Side-chain edits in a minibinder for elongation factor 1-beta

The target is elongation factor 1-beta from Sulfolobales: MTDVLVVLKVFPDSDEVNLDNLYTDISSKLPKEYKIIRKETEPIAFGLNALILYVQMPEQTEGGTDNLEEVVNNIQGVSHAEVVGITRLGF

The starting binder is: MSIERKLFEAVSEDNLDETYEILKQYDEEVAKKLVDFLKRGEGSYMFKIFKILMKRLIKQVEKRPEGEGPTKEELQEVLDFLRKLAQ

Structure prediction before any mutation:
Amino acid sequence: MTDVLVVLKVFPDSDEVNLDNLYTDISSKLPKEYKIIRKETEPIAFGLNALILYVQMPEQTEGGTDNLEEVVNNIQGVSHAEVVGITRLGF
Amino acid sequence: MSIERKLFEAVSEDNLDETYEILKQYDEEVAKKLVDFLKRGEGSYMFKIFKILMKRLIKQVEKRPEGEGPTKEELQEVLDFLRKLAQ
């Protein structure tokens, strides 16, 4: 069974969103098969940061990454989330 | 009403014509490129990101001495980010 590493960029919906809290909320709402193995923040502009999530999930996931994006895009505090990279893991 | 507040309201209301008229006072070339890019309508989230960035920039501008608005470089930074996001 083969996993993929998905890089998801998450944009907050205001400059008052606490990214650590957002990360915790996302982690609690993802299916258990989607394992966040790393998180980073990336500067956007003017002191605003985006949240970068590295998500390990099964390659055979139905619909690919669509559900990951759908779940995260419906979370309060998220303006937009998009997959920016996918890499097969040779496990 | 201050220019910063007028800009904030225009951006918040998705009034691109008014946004252009205000931004061109600071740099006409970048203002035109930015508004033309947004008018292409390549994704509703582009407007959301644009609004967040502009509201953040306006908050920084409001802290500046009177008469100091957004710089050409700051407006270009907004445009560059949106272009990168669209790739």

None of these binders has been made or tested, so every structure and outcome is computed rather than measured.

1. We begin with Leu85Glu, and the predicted effect on binding is favorable. In the starting design, Leu85 on binder helix 5 rests against target Phe11. Glutamate keeps that contact and adds a salt bridge to target Lys9, which probably accounts for the gain. This variant becomes the template, the best design so far, on which the next edit is made.

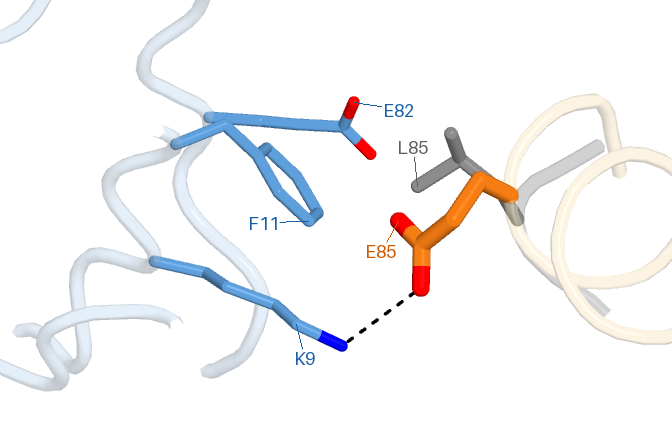
Leu85Glu is shown with the old side chain in gray, the new one in orange, and target Lys9, Phe11 and Glu82 in blue. Only one of the repeated predictions is pictured each time, with dashes for its possible hydrogen bonds; only those that persist from model to model count as bonds in the text.

2. The computed effect of Arg56Asp on binding is negative. Arg56, on binder helix 4, forms a salt bridge with target Asp15, lies against Phe46 and Leu48, and hydrogen bonds to the backbone of Phe46 and Gly47. Aspartate gives all this up and puts a negative charge near Asp15. It may be too short to offer any packing in return. We keep the template.

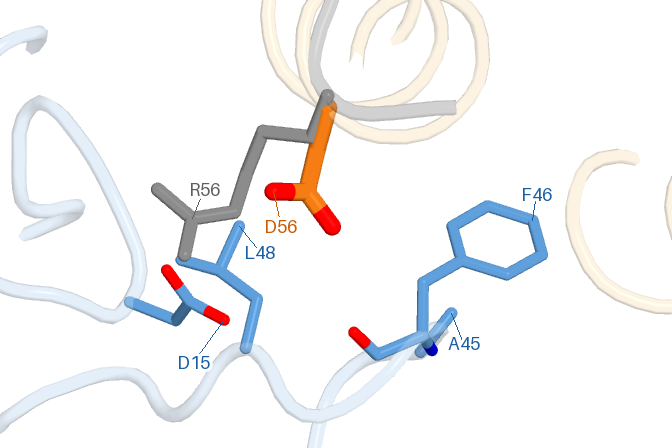
Arg56Asp is shown with target Asp15, Ala45, Phe46 and Leu48, the old binder laid onto the new pose.

3. The Ile49Tyr variant is expected to lose affinity. Either side chain reaches from binder helix 4 to Phe11 on a target strand, but with tyrosine present, binder Tyr45 leaves Phe11 and binder Leu53 leaves target Ile44 and Ala45. Binder Gln60 does gain contact with target Phe46, yet the bulky ring seems to cost more by displacing its neighbors. Ile49 stays.

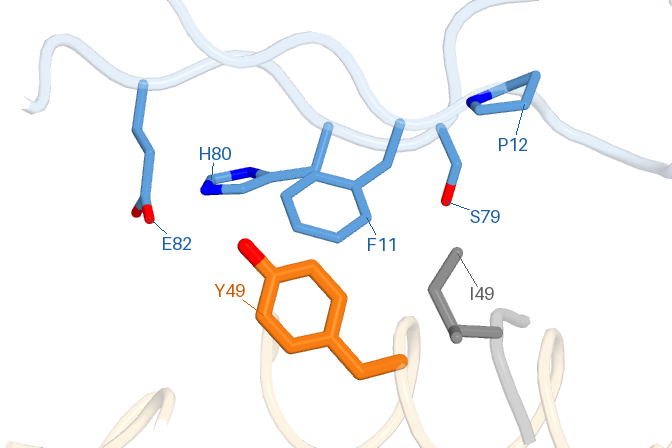
Ile49Tyr appears with target Phe11, Pro12, Ser79, His80 and Glu82.

4. With Ile52Asn, predicted binding suffers badly. Ile52, on binder helix 4, sits against the target loop from Asp13 to Asp15 and against Leu48. The variant cannot be placed reliably on the target, so we have no new contacts to read. A polar amide is plausibly a poor substitute for a snug aliphatic group, and the edit is dropped.

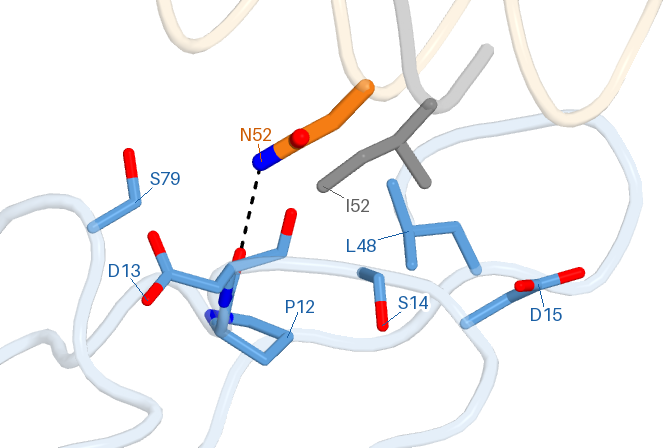
Ile52Asn is drawn with target Pro12, Asp13, Ser14, Asp15, Leu48 and Ser79.

5. Leu57Tyr leaves the binder's modelled hold looser than the template's. Leucine on binder helix 4 touches Phe46 in a target loop, and so does tyrosine. The contacts do not explain the loss, and we keep leucine.

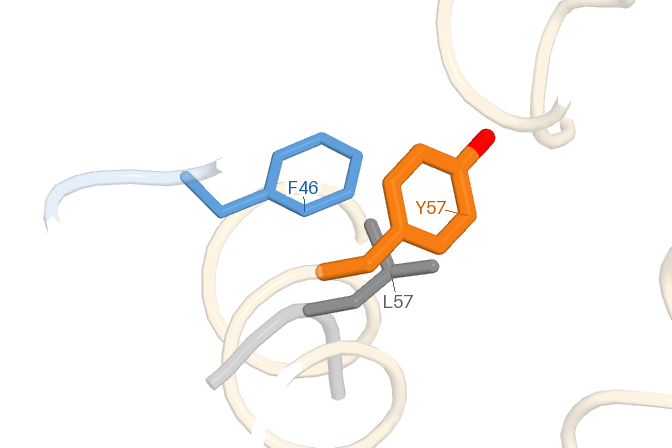
Leu57Tyr is seen beside target Phe46.

6. Leu53Phe is predicted to underperform the template by a wide margin. Leu53, on binder helix 4, nestles among target Ile44, Ala45, Phe46 and Leu48. With phenylalanine, no trustworthy bound arrangement emerges. Both residues are hydrophobic, so size or shape is the likely difficulty. The template stands.

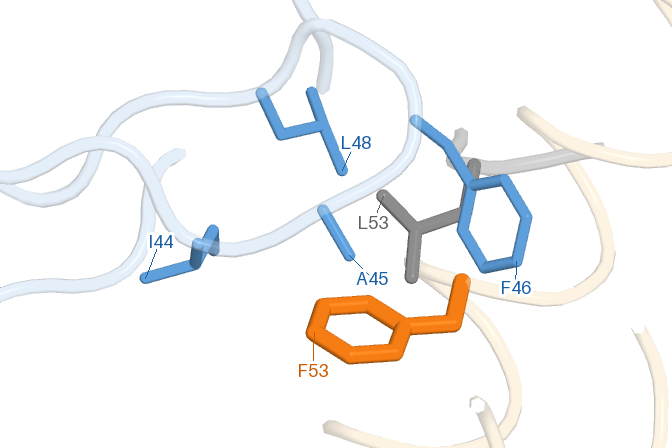
Leu53Phe is shown with target Ile44, Ala45, Phe46 and Leu48.

7. For Tyr45Leu+Ile52Trp, the prediction is strongly unfavorable. On binder helix 4, position 45 trades target Phe11, Ser79 and His80 for Glu82. Position 52 keeps target Leu48 but leaves the Asp13 to Asp15 loop for Phe11 and Ile44. The large indole may shift how the helix sits, although this step cannot separate the two edits. Neither is kept.

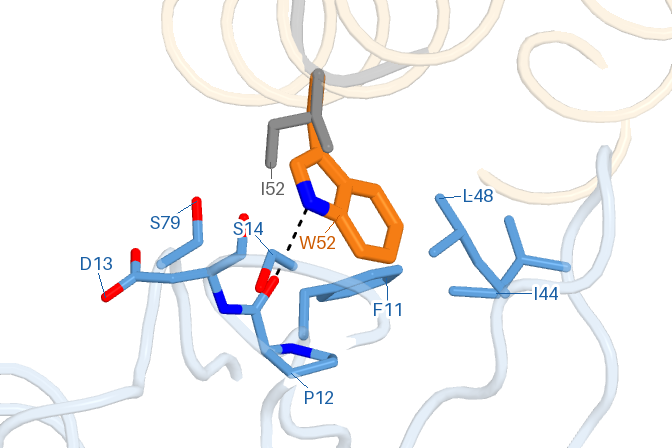
Ile52Trp is shown with target residues including Phe11, Asp13, Ile44 and Leu48, the old binder laid onto the new pose.

8. The modelled effect of Leu57Phe on binding is negative. Like the leucine it replaces, the ring touches target Phe46, so the contacts again offer no explanation. Since tyrosine also falls short, we can suspect the aromatic shape more than the hydroxyl. Binder Leu57 remains.

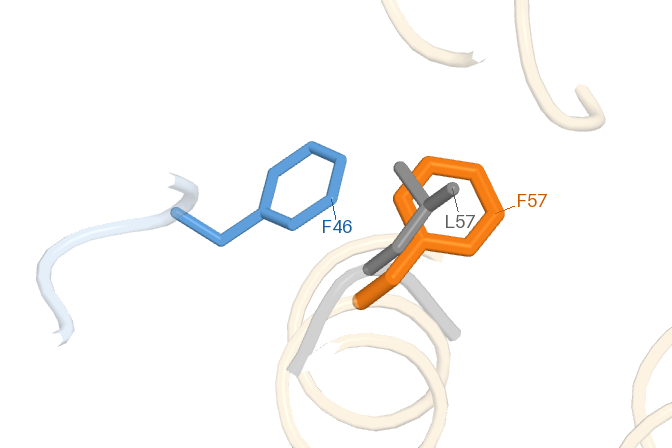
Leu57Phe is seen beside target Phe46.

9. The Leu53Phe+Phe81Lys variant is expected to lose a great deal of affinity. Phe81, on binder helix 5, covers target Phe11 and Ile44, a nonpolar surface where a charge would probably be unwelcome. The variant has no dependable placement on the target. That is also true of Leu53Phe alone, so the cost of lysine is unknown. We discard both edits.

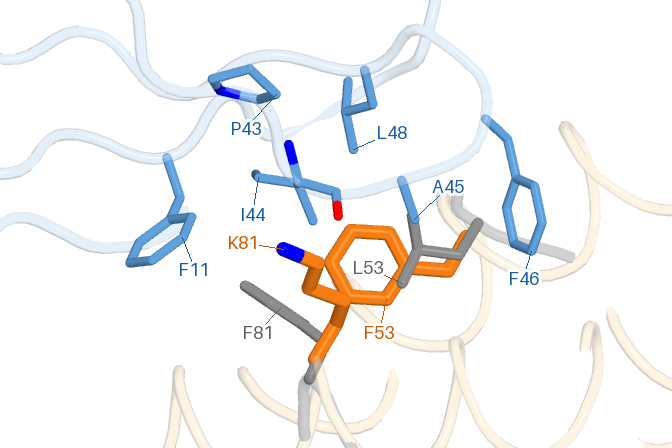
Leu53Phe+Phe81Lys is laid onto the earlier design's pose, with target residues including Phe11, Ile44, Phe46 and Leu48.

10. With Glu74Ser+Glu85Asp, computed binding suffers. On binder helix 5, Ser74 touches target Phe46 as Glu74 does. Binder Asp85, a methylene shorter than glutamate, loses both target Lys9 and Phe11 and sits near the like charge of target Glu82. That points to reach at position 85, though the serine may contribute. The template keeps both glutamates.

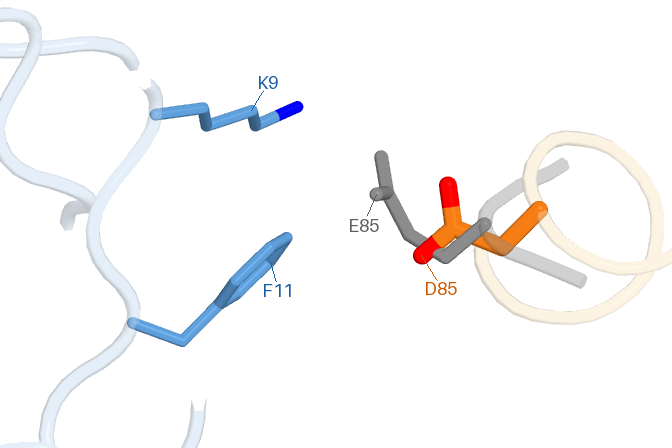
Glu85Asp appears with target Lys9 and Phe11.

11. Lys59His leaves the predicted hold about as it was. Lys59, on binder helix 4, makes a salt bridge to target Asp15, while histidine finds no lasting partner. The bridge apparently adds little, as is common for ion pairs that compete with water. We continue with lysine.

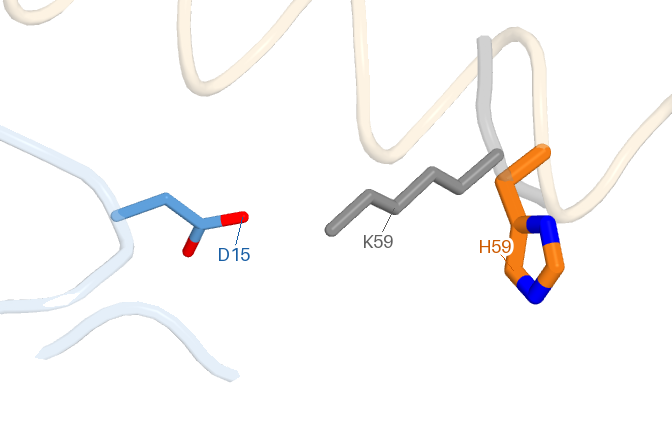
Lys59His is drawn with target Asp15.

12. Set against the template, Leu53Phe+Glu85Lys is predicted to fall far short. Binder Glu85 pairs with target Lys9, and a lysine there would be expected to repel it. No reliable complex is available to check this, however, and Leu53Phe causes a large drop by itself. Neither edit goes forward.

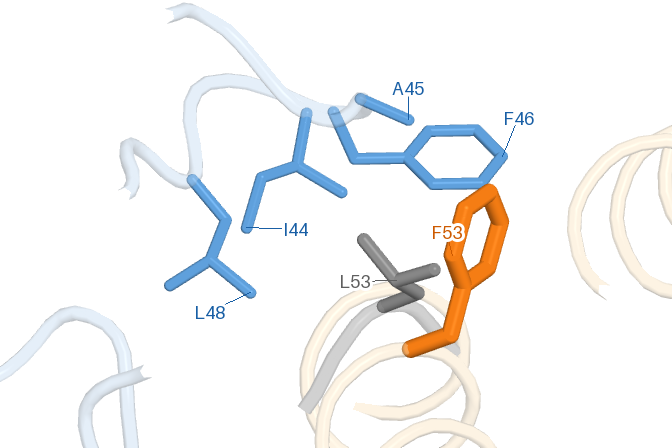
The Leu53Phe edit of this pair is shown with target Ile44, Ala45, Phe46 and Leu48.

13. When Arg56Glu is evaluated for binding, the prediction is favorable. Glutamate surrenders arginine's salt bridge and backbone hydrogen bonds and lies near the negative charge of target Asp15. Unlike aspartate in step 2, it still packs against that residue. Binder Lys48 also meets target His80, while binder Tyr45 and Ile52 gain target Glu82 and Phe11, respectively. Those last gains occur with aspartate too, so the longer reach and the Lys48 contact may be what matters, though the contacts explain this only partly. Arg56Glu joins Leu85Glu in the template.

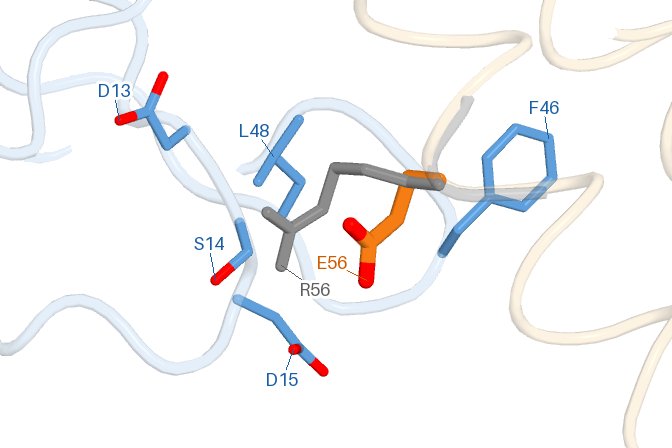
Arg56Glu is shown with target Asp13, Ser14, Asp15, Phe46 and Leu48, the old binder laid onto the new pose.

14. The predicted effect of Glu77His on binding is roughly neutral. On binder helix 5, this position moves its contact from target Phe46 to Ala45. Binder Ile52 picks up target Asp13 and Leu48, but binder Tyr45 leaves target Phe11, and binder Lys84 loses a salt bridge to target Glu42. Gains and losses seem to cancel, and the template is unchanged.

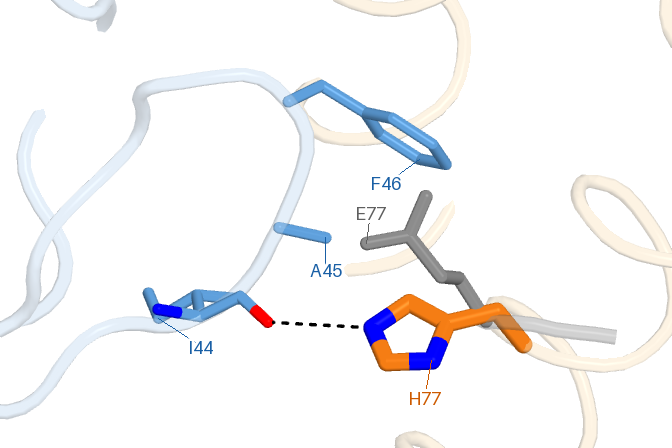
Glu77His appears with target Ile44, Ala45 and Phe46.

15. The Glu85Val variant is expected to lose affinity. Valine removes a negative charge near target Glu42, but it cannot pair with target Lys9 and only grazes Phe11. A salt bridge gained between binder Lys59 and target Asp15 does not make up the difference. This supports the value of reaching Lys9, and binder Glu85 stays.

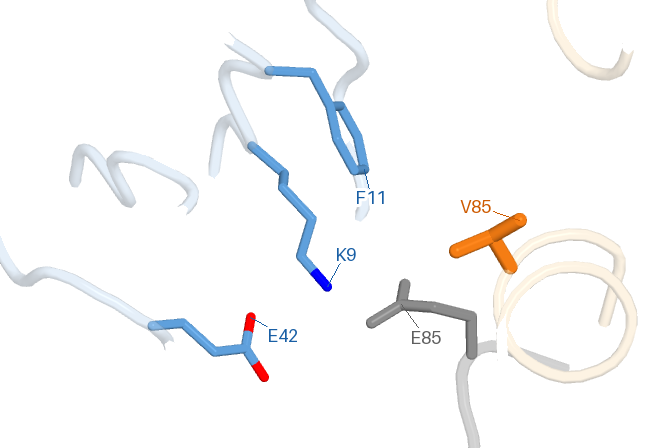
Glu85Val is drawn with target Lys9, Phe11 and Glu42.

16. Leu53Phe, now made on the template carrying Glu56, leaves the modelled hold far looser. Here leucine touches only target Ile44, whereas phenylalanine also reaches Ala45, Phe46 and Leu48. Meanwhile binder Glu85 loses its packing against target Lys9. The longer contact list does not explain the drop, and may reflect crowding rather than a good fit. We keep leucine.

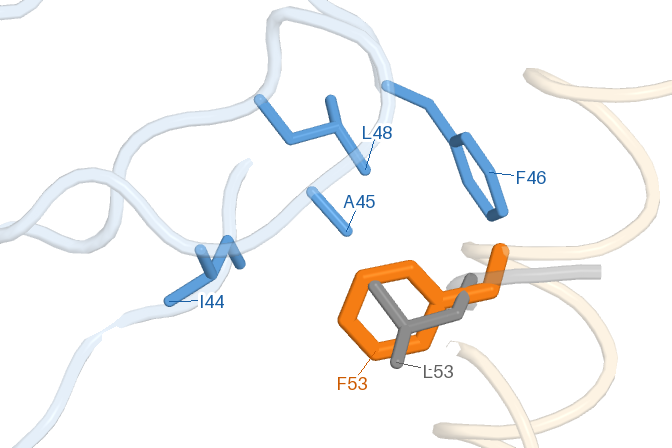
Leu53Phe is seen with target Ile44, Ala45, Phe46 and Leu48.

17. Gly41His+Glu77His is predicted to outperform the template. Position 41, on binder helix 3, has no persistent target contact before or after. Binder His77 gives up packing on target Phe46 for a hydrogen bond to the Ile44 backbone. Binder Lys48 gains a hydrogen bond to target His80, and binder Glu85 no longer lies near target Glu42. Since Glu77His alone is about neutral, His41 may help indirectly, perhaps by steadying its helix, or the two may act together. Both are kept.

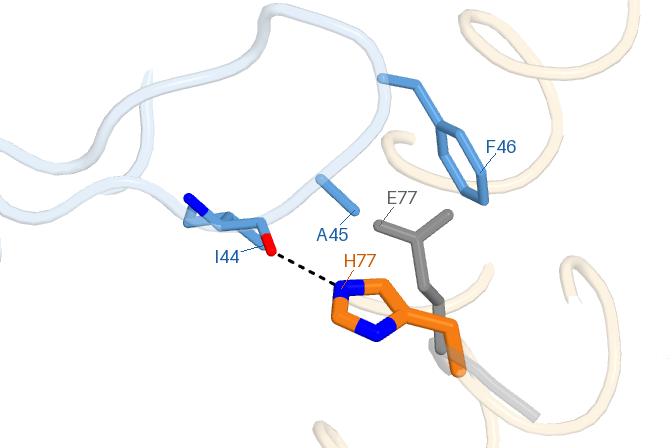
The Glu77His edit of this pair is shown with target Ile44, Ala45 and Phe46.

The best design of the series carries Gly41His+Arg56Glu+Glu77His+Leu85Glu. It is predicted to bind far better than the starting design, and its interface is modelled with confidence.

Its sequence is: MSIERKLFEAVSEDNLDETYEILKQYDEEVAKKLVDFLKRHEGSYMFKIFKILMKELIKQVEKRPEGEGPTKEELQHVLDFLRKEAQ

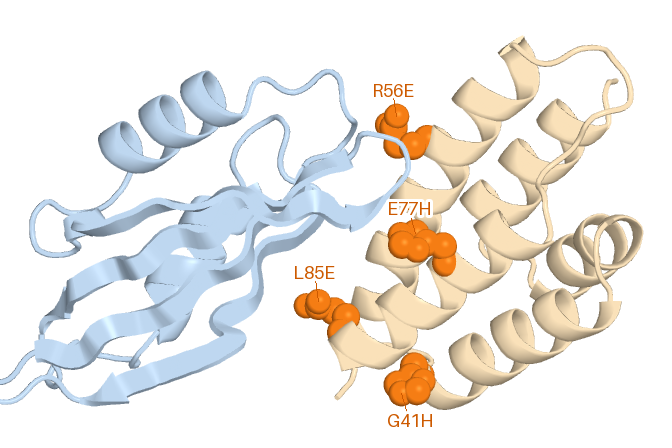
The whole final complex shows the target in pale blue, the binder in pale orange, and the side chains that differ from the start as orange spheres.

So what does this target want? The predictions favor a hydrophobic face on binder helices 4 and 5, laid over target Phe11, Ile44, Phe46 and Leu48. Its center is aliphatic: binder Ile49, Ile52, Leu53 and Leu57. Binder Tyr45, Val78 and Phe81 extend the packing, though none is varied alone.

Around that face, the predictions favor glutamate at binder position 85, long enough to reach target Lys9, and glutamate at 56, despite nearby target Asp15. They also favor histidines at binder positions 41 and 77 together, while the salt bridge from binder Lys59 appears dispensable.

They argue against aromatic rings at binder positions 49, 57 and especially 53, against asparagine at 52, against aspartate at 56, and against side chains at 85 that give up target Lys9.